# Antibody variants against a cupin mannose-6-phosphate isomerase

A loop phenylalanine, with a proline and a glutamine following it, is the landmark of this site. The target is a cupin-superfamily mannose-6-phosphate isomerase from Bacillota, and the binder is an antibody Fv. All structures and outcomes here are computed rather than measured, and real binding may differ.

Target sequence: MKINNIFDITGTKFPAGRLTRVMVGPGAPIEAEGFVMGYVTIFPQGSVPLHLHHQEEVYVILRGNGKIHVNDETADIKAGDYIYIDSDSTHLLENTSNEDMIMLFCYSPKGIVEHWQEELEGK

Starting binder: VH: EVQLVQSGAEVKKPGASVKVSCKASGYALYILLIHWVRQAPGQGLEWIGGIRFLFGTKFYRRKFQGRVTMTADTSTSTVYMELSSLRSEDTAVYYCARENGYLGWVFDYWGQGTLVTVSS VL: DVQVTQSPSSLSASVGDRVTITCRSSQSIKNSEGFEFLSWYLHKPGKAPQLLIYEVSNRASGVPDRFSGSGSGTDFTLTISSLQPEDFATYYCQQMYEGVITFGQGTKVEIK

Backbone model:
Amino acid sequence: MKINNIFDITGTKFPAGRLTRVMVGPGAPIEAEGFVMGYVTIFPQGSVPLHLHHQEEVYVILRGNGKIHVNDETADIKAGDYIYIDSDSTHLLENTSNEDMIMLFCYSPKGIVEHWQEELEGK
Amino acid sequence: EVQLVQSGAEVKKPGASVKVSCKASGYALYILLIHWVRQAPGQGLEWIGGIRFLFGTKFYRRKFQGRVTMTADTSTSTVYMELSSLRSEDTAVYYCARENGYLGWVFDYWGQGTLVTVSS
Amino acid sequence: DVQVTQSPSSLSASVGDRVTITCRSSQSIKNSEGFEFLSWYLHKPGKAPQLLIYEVSNRASGVPDRFSGSGSGTDFTLTISSLQPEDFATYYCQQMYEGVITFGQGTKVEIK
């Protein structure tokens, strides 16, 4: 059994206005065989910019409200909603409010997604 | 790269409306968040609001709520800002500007500006 | 809304001079995680504004090393280490806090 605390993780601030704390995954405090999991604070008007990857993914909205865009579909989301995103689907999450949004993500298979590096480079 | 081309100058009477267009070109893969910023004669820059081009999410500064409407036409890559109930103090150059979604709340590309003159 | 005030409103300088412009916000602009979204623009008559600095101290792509930004909390500074002929312009600071963007009133840098 391994126990860690989310708030001991420094996290990575992305220029699109979010702080991502990877809890489980490569280089995270806990490494799992099959999946990556993280805790995301999305600042007011911040986002997870449009991207895609081969991993299937779930977002769970713990706090706040905003919009989710998957392929050609758009929906309003709020705390308690969870969103399944199929493999190779384009997706964007935006915080449309003036308060933080808190989101958990889990994707599988494990790995580092290339869009994080591109974002950090301002691409 | 990205270019923002705005519609031409407008002259309006008080009480009328104006609709300024902003056509974006040279982008494909990143999300456009287009903001409108104006500059009255002899004044600084004033933020009006913004619209996410692809999905139509809108953010209006409270001062302009009720008078401003922003829309997007994805088929023509064009954003519109309409300001109603015009007053003489609305005389300004109106800019559209792209917020860089990867740098966060900065405007890296600007339109050439559209002069709107409100006079009797 | 958070207001930002620039100082000075204008200044006269010669090529080669070091120029410092300050931007003060009406309250701290640190967000819930301590980040500050303050940027600087250069604006010449008849031209669109040009981004110089984002997130307090990061130079935008293509911006010369003579431009630097610093500060924290409520007090922020743009420094031009050695003024060039193309740098005579009006400079604006811009902040974002809780979804609202405001600009400073501008600082005009004129040739002496």

Binder residues are marked HC (heavy chain) or LC (light chain) and numbered sequentially along each chain; unmarked residues are the target's. At the start, the first LC loop surrounds Phe43, while HC Phe55 rests on His69 and Leu92.

## 1. HC Tyr30 to Asn, HC Gly101 to Leu

Is this variant predicted to bind worse than the starting design? No, better, and it becomes the running best.

HC Tyr30 has no steady contact, whereas Asn lies against Leu50. HC Gly101 only grazes Ala16 and Pro49, whereas Leu forms a backbone-to-backbone hydrogen bond with Ala16. Replacing flexible glycine may steady the loop, but either mutation could supply the gain.

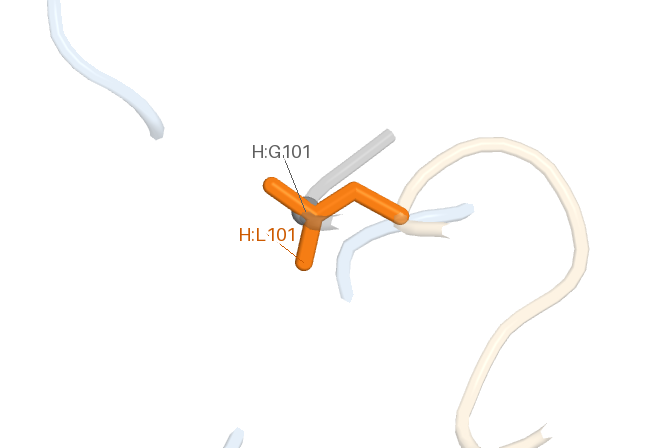
HC Gly101 to Leu, with the old residue gray and the new orange; target residues, blue elsewhere, are too distant to be drawn. These views use one predicted model apiece and draw its polar contacts as dashes; the description keeps to bonds found in a majority of the models.

## 2. HC Phe55 to Val, HC Gly104 to Asp

Would these mutations tighten or loosen the predicted grip? Loosen it greatly.

Beforehand, HC Phe55 covers His69 and Leu92, and HC Gly104 brushes Pro15. The variant cannot be placed reliably, so its contacts are unknown. Valine may be too short, or aspartate may fit badly where glycine sits.

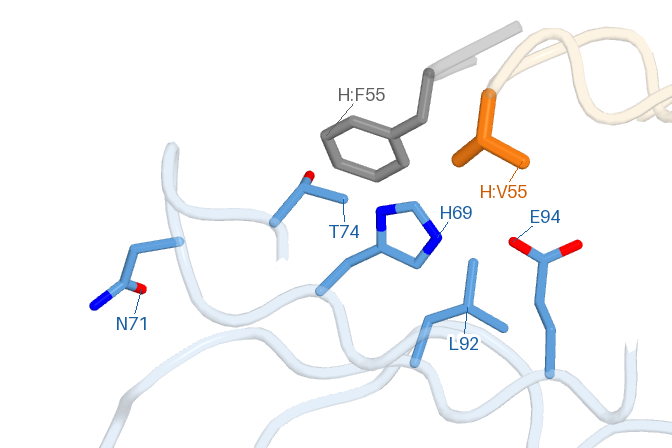
HC Phe55 to Val, with target His69, Leu92 and Glu94.

## 3. HC Leu103 to Tyr, LC Ser32 to Asn

Is this pair expected to enhance affinity, reduce it or leave it alone? Reduce it.

LC Asn32 keeps serine's hydrogen bond to Asp100, and HC position 103 trades a faint touch on Pro15 for one on Lys13. LC Glu33 gains Thr41, but the third HC loop loses its Ala16 bond and its packing on Lys123 and Gln45, which may explain the decline.

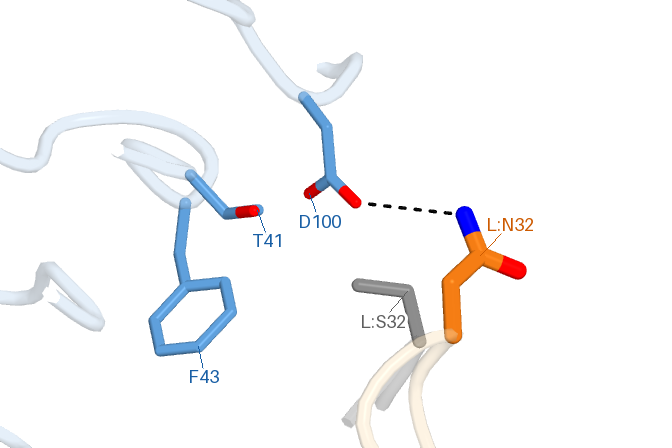
LC Ser32 to Asn, with target Thr41, Phe43 and Asp100.

## 4. HC Tyr102 to Glu

Is the glutamate variant predicted to bind worse than the running best? No, they are comparable, and tyrosine stays.

Packing on Gly122 and Lys123 gives way to a glancing contact with Pro15, and HC Leu101 loses its Ala16 bond. These contacts seem to count for little here.

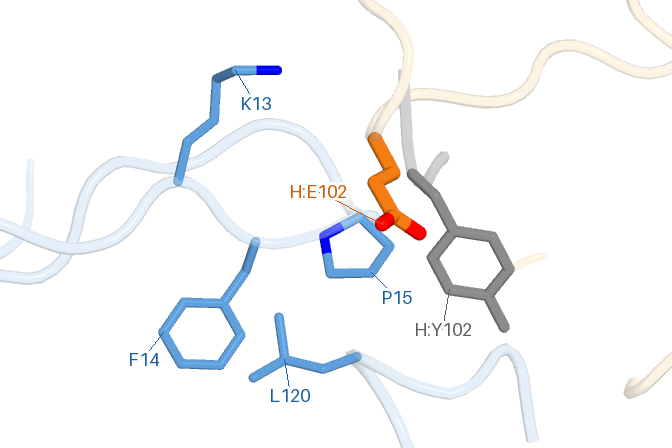
HC Tyr102 to Glu, with the old binder overlaid on the new pose near target Lys13, Phe14 and Pro15.

## 5. LC Phe35 to Glu

Would glutamate here tighten or loosen the modelled grip? Loosen it sharply.

The phenylalanine lies against Lys13, Leu19 and Phe43, and with glutamate no trustworthy pose emerges. Despite the nearby lysine, a carboxylate probably suits this largely greasy patch poorly.

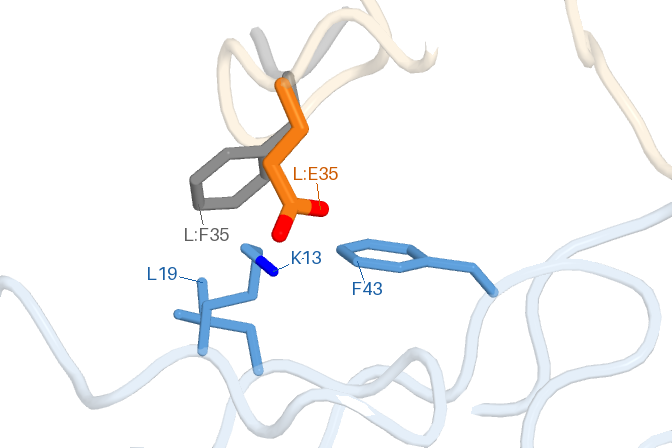
LC Phe35 to Glu, overlaid on the earlier pose, with target Lys13, Leu19 and Phe43.

## 6. HC Trp105 to His, LC Glu98 to Ser

Do these mutations count as affinity-enhancing, reducing or neutral? Enhancing, by prediction, and both join the running best.

HC Trp105 presses on Gly17, Gln45 and Gly46, while histidine only skims Phe43, Pro44 and Gln45. LC position 98 keeps a faint touch on Asn98 and loses one on Pro44.

The pose shifts: HC Asn30 hydrogen-bonds to the Leu50 backbone, HC His35 bonds to Gln45, and HC Ile31 meets Pro49. The Ala16 bond goes, as does the packing of HC Tyr102 on Gly122 and Lys123. Smaller side chains may let the binder settle better, though neither mutation is tested alone.

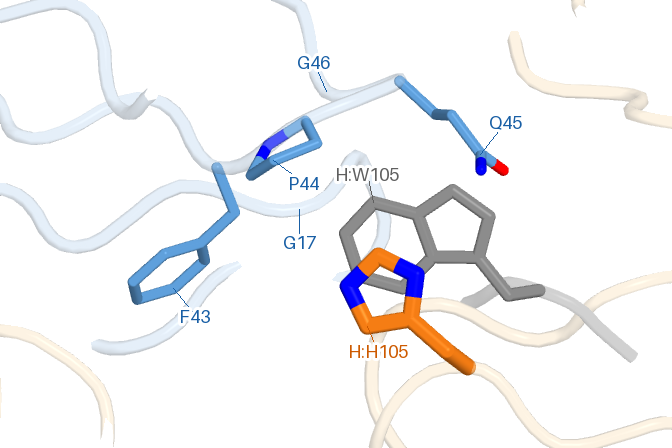
HC Trp105 to His, with target Gly17, Phe43, Pro44, Gln45 and Gly46.

## 7. LC Gly99 to Glu

Is this variant expected to bind worse than the running best? Yes, worse.

Glycine sits just within reach of Pro44, Gln45 and Asn98. Glutamate packs against Asn98, and HC Ile31 gains Pro15, so the contacts do not explain the loss. The loop may need glycine's flexibility.

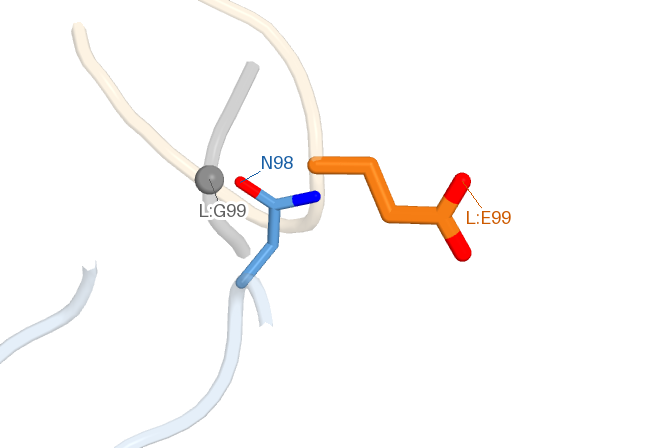
LC Gly99 to Glu, with the old binder overlaid on the new pose beside target Asn98.

## 8. HC Leu33 to Gln, LC Ser98 to Glu

Would this pair tighten or loosen the computed hold? Loosen it greatly.

The original residues only brush Gln45 and Asn98, respectively, and the variant has no dependable pose. Earlier designs accommodate LC Glu98, which casts suspicion on polar HC Gln33, although those designs sit differently on the target.

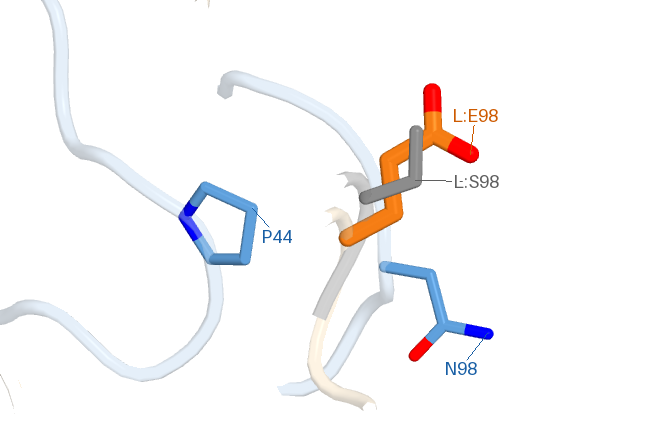
LC Ser98 to Glu, with target Pro44 and Asn98.

## 9. HC Phe55 to Trp, LC Phe35 to Gln

Does predicted affinity rise, fall or hold with these mutations? It falls.

HC Trp55 keeps the contacts with His69 and Leu92. LC Gln35 gives up Phe43 and scarcely reaches Lys13, while LC Glu33 loses Leu19 and Phe43. New contacts with Pro15, Pro44 and Asn98 do not compensate. The missing LC ring is the likelier cause, given variant 5.

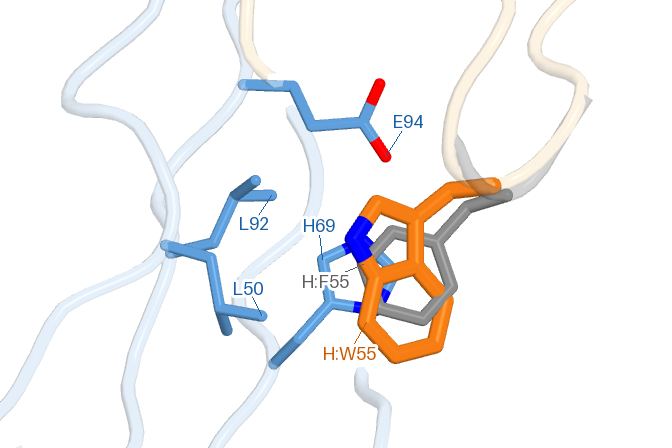
HC Phe55 to Trp, with target Leu50, His69, Leu92 and Glu94.

## 10. HC Asn30 to Ile

Is the isoleucine variant modelled as a weaker binder than the running best? Yes, weaker.

Asparagine rests on Leu50 and hydrogen-bonds to its backbone. Isoleucine's side chain cannot form that bond and merely grazes Leu50 and Lys123. This loss seems to outweigh new packing between LC Phe37 and Phe43.

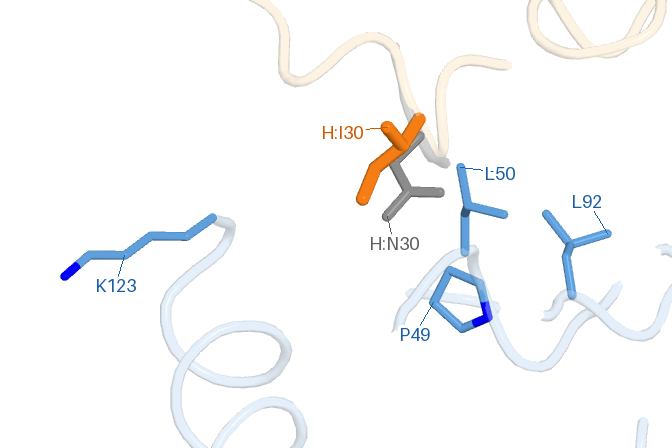
HC Asn30 to Ile, with target Pro49, Leu50 and Lys123.

## 11. HC Tyr102 to Arg

Would arginine here tighten or loosen the predicted grip? Loosen it by a wide margin.

In the current pose, both residues make a backbone hydrogen bond to Lys13 and lie along Lys13, Phe14 and Pro15. Elsewhere, HC His35 loses its Gln45 bond and LC Glu33 leaves Phe43. Positive charge near Lys13 may unsettle the interface.

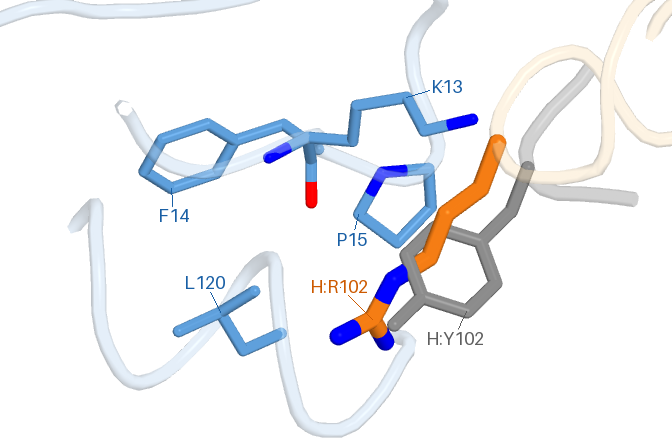
HC Tyr102 to Arg, with target Lys13, Phe14, Pro15 and Leu120.

## 12. HC Leu33 to Met, LC Gly99 to Glu

Is this combination affinity-enhancing, reducing or neutral? Strongly reducing, the prediction says.

Both original residues lightly touch Gln45, the glycine also Pro44 and Asn98, and the variant finds no reliable placement. LC Glu99 alone costs less in variant 7, so methionine probably adds harm, perhaps through its longer shape.

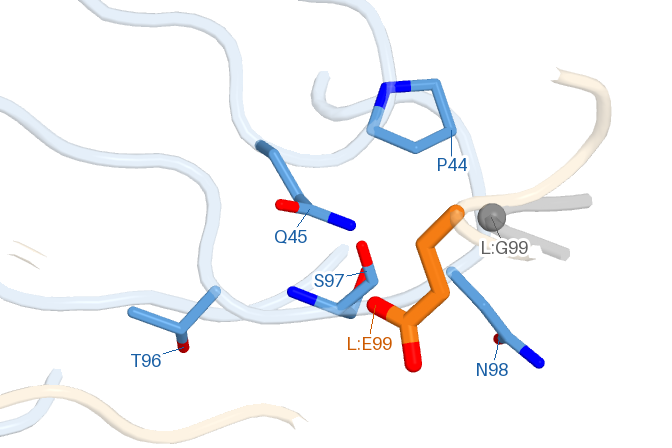
LC Gly99 to Glu, with target Pro44, Gln45 and Asn98.

## 13. HC Leu33 to Ile, HC Tyr102 to Arg

Is this variant predicted to bind worse than the running best? Yes, worse.

HC Ile33 packs against Gln45, which leucine hardly reaches. HC Arg102 keeps Pro15 and the Lys13 bond and adds a bond to the Leu120 backbone, but stops packing on Lys13 and Phe14. LC Phe37 gains Phe43, and LC Ser98 bonds to target Glu99. The drop is smaller than with arginine alone, so isoleucine may partly offset it.

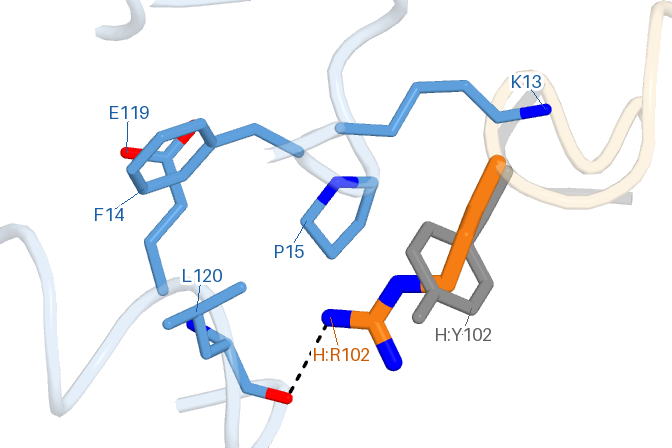
HC Tyr102 to Arg, with target Lys13, Pro15, Glu119 and Leu120.

## 14. HC Glu99 to Leu

Would leucine here tighten or loosen the expected grip? Tighten it greatly, making this the running best.

Both side chains only skim Gln45, so direct contact does not explain the gain. Elsewhere, HC His105 bonds to the Pro44 backbone, HC Ile31 meets Pro15, and LC Phe37 meets Phe43. Replacing a possibly buried charge with a hydrophobic group may help the surrounding loops settle.

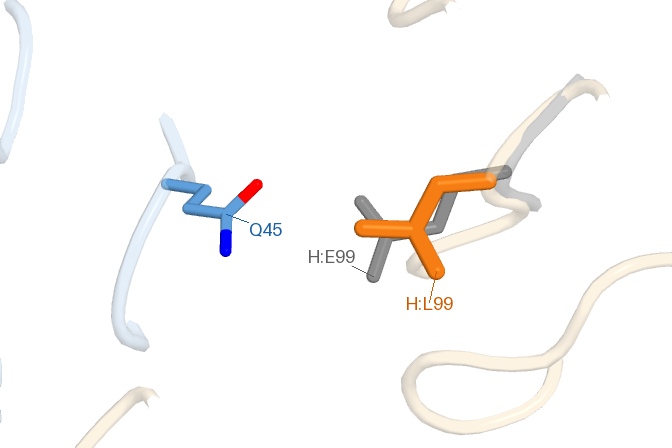
HC Glu99 to Leu, with target Gln45.

## 15. HC Phe55 to Arg, HC Tyr102 to Arg

Do two arginines enhance, reduce or preserve computed affinity? They reduce it.

HC Arg55 retains His69 but loses Leu92. HC Arg102 retains Pro15 and the Lys13 bond but loses packing on Lys13 and Phe14. Both appear to cover nonpolar surface less well than the rings they replace.

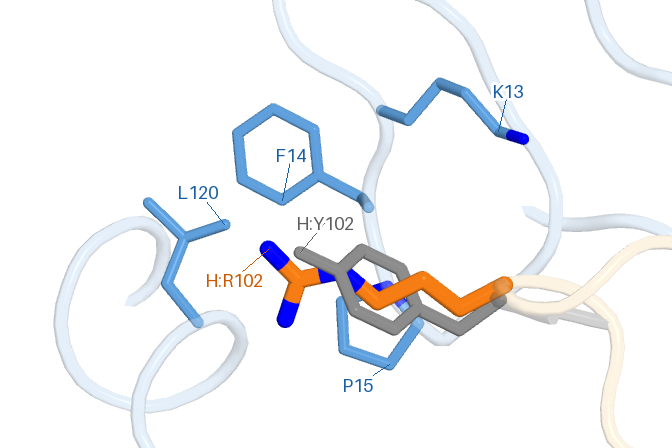
HC Tyr102 to Arg, with target Lys13, Phe14 and Pro15.

## 16. HC Tyr102 to Leu, LC Phe37 to Met

Is this variant expected to bind worse than the running best? No, they are comparable, and neither mutation is kept.

HC Leu102 preserves the backbone bond and the packing along Lys13, Phe14 and Pro15, and LC Met37 still meets Phe43. Hydrophobic bulk without a ring seems sufficient at both positions.

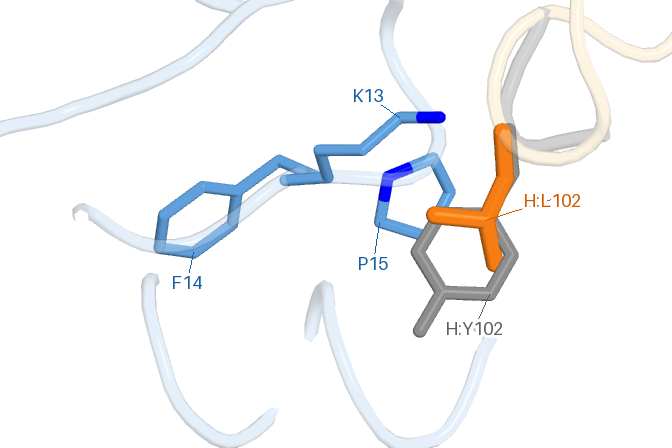
HC Tyr102 to Leu, with target Lys13, Phe14 and Pro15.

## What does this target want from a binder?

The best design overall is variant 14, predicted to bind far better than the start. It carries HC Asn30, HC Leu99, HC Leu101, HC His105 and LC Ser98.

Final binder: VH: EVQLVQSGAEVKKPGASVKVSCKASGYALNILLIHWVRQAPGQGLEWIGGIRFLFGTKFYRRKFQGRVTMTADTSTSTVYMELSSLRSEDTAVYYCARLNLYLGHVFDYWGQGTLVTVSS VL: DVQVTQSPSSLSASVGDRVTITCRSSQSIKNSEGFEFLSWYLHKPGKAPQLLIYEVSNRASGVPDRFSGSGSGTDFTLTISSLQPEDFATYYCQQMYSGVITFGQGTKVEIK

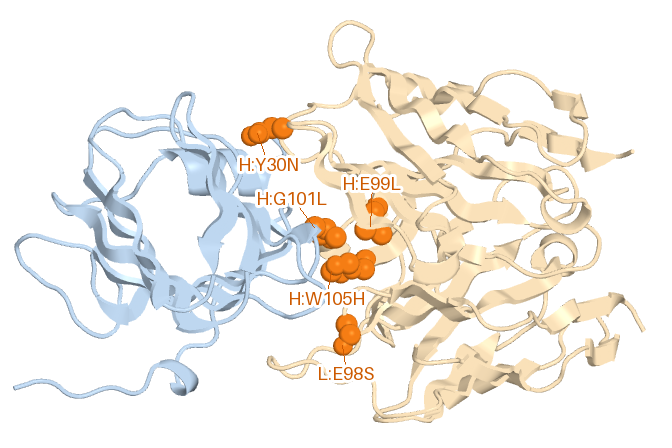
The final complex, with the target pale blue, the binder pale orange and side chains that differ from the start as orange spheres.

The predictions favor hydrophobic cover on three patches: LC Phe35 and LC Phe37 on Phe43, HC Phe55 on His69 and Leu92, and HC Tyr102 along Lys13 to Pro15. Rings look preferable at LC 35 and HC 55, while HC Leu102 and LC Met37 are tolerated together.

Around these patches, the favored design supplies polar partners. HC Asn30 and HC His105 bond to the backbones of Leu50 and Pro44, HC His35 to Gln45, and LC Ser32 to Asp100. Salt bridges, never varied directly, join HC Arg52 to Glu94, LC Glu33 to Arg21, and LC Glu55 to Lys13.

Near Gln45, the predictions prefer leucine at HC 99 and glycine at LC 99 over glutamate. They disfavor polar replacements for LC Phe35, isoleucine at HC 30, arginine at HC 102 and, less certainly, glutamine or methionine at HC 33.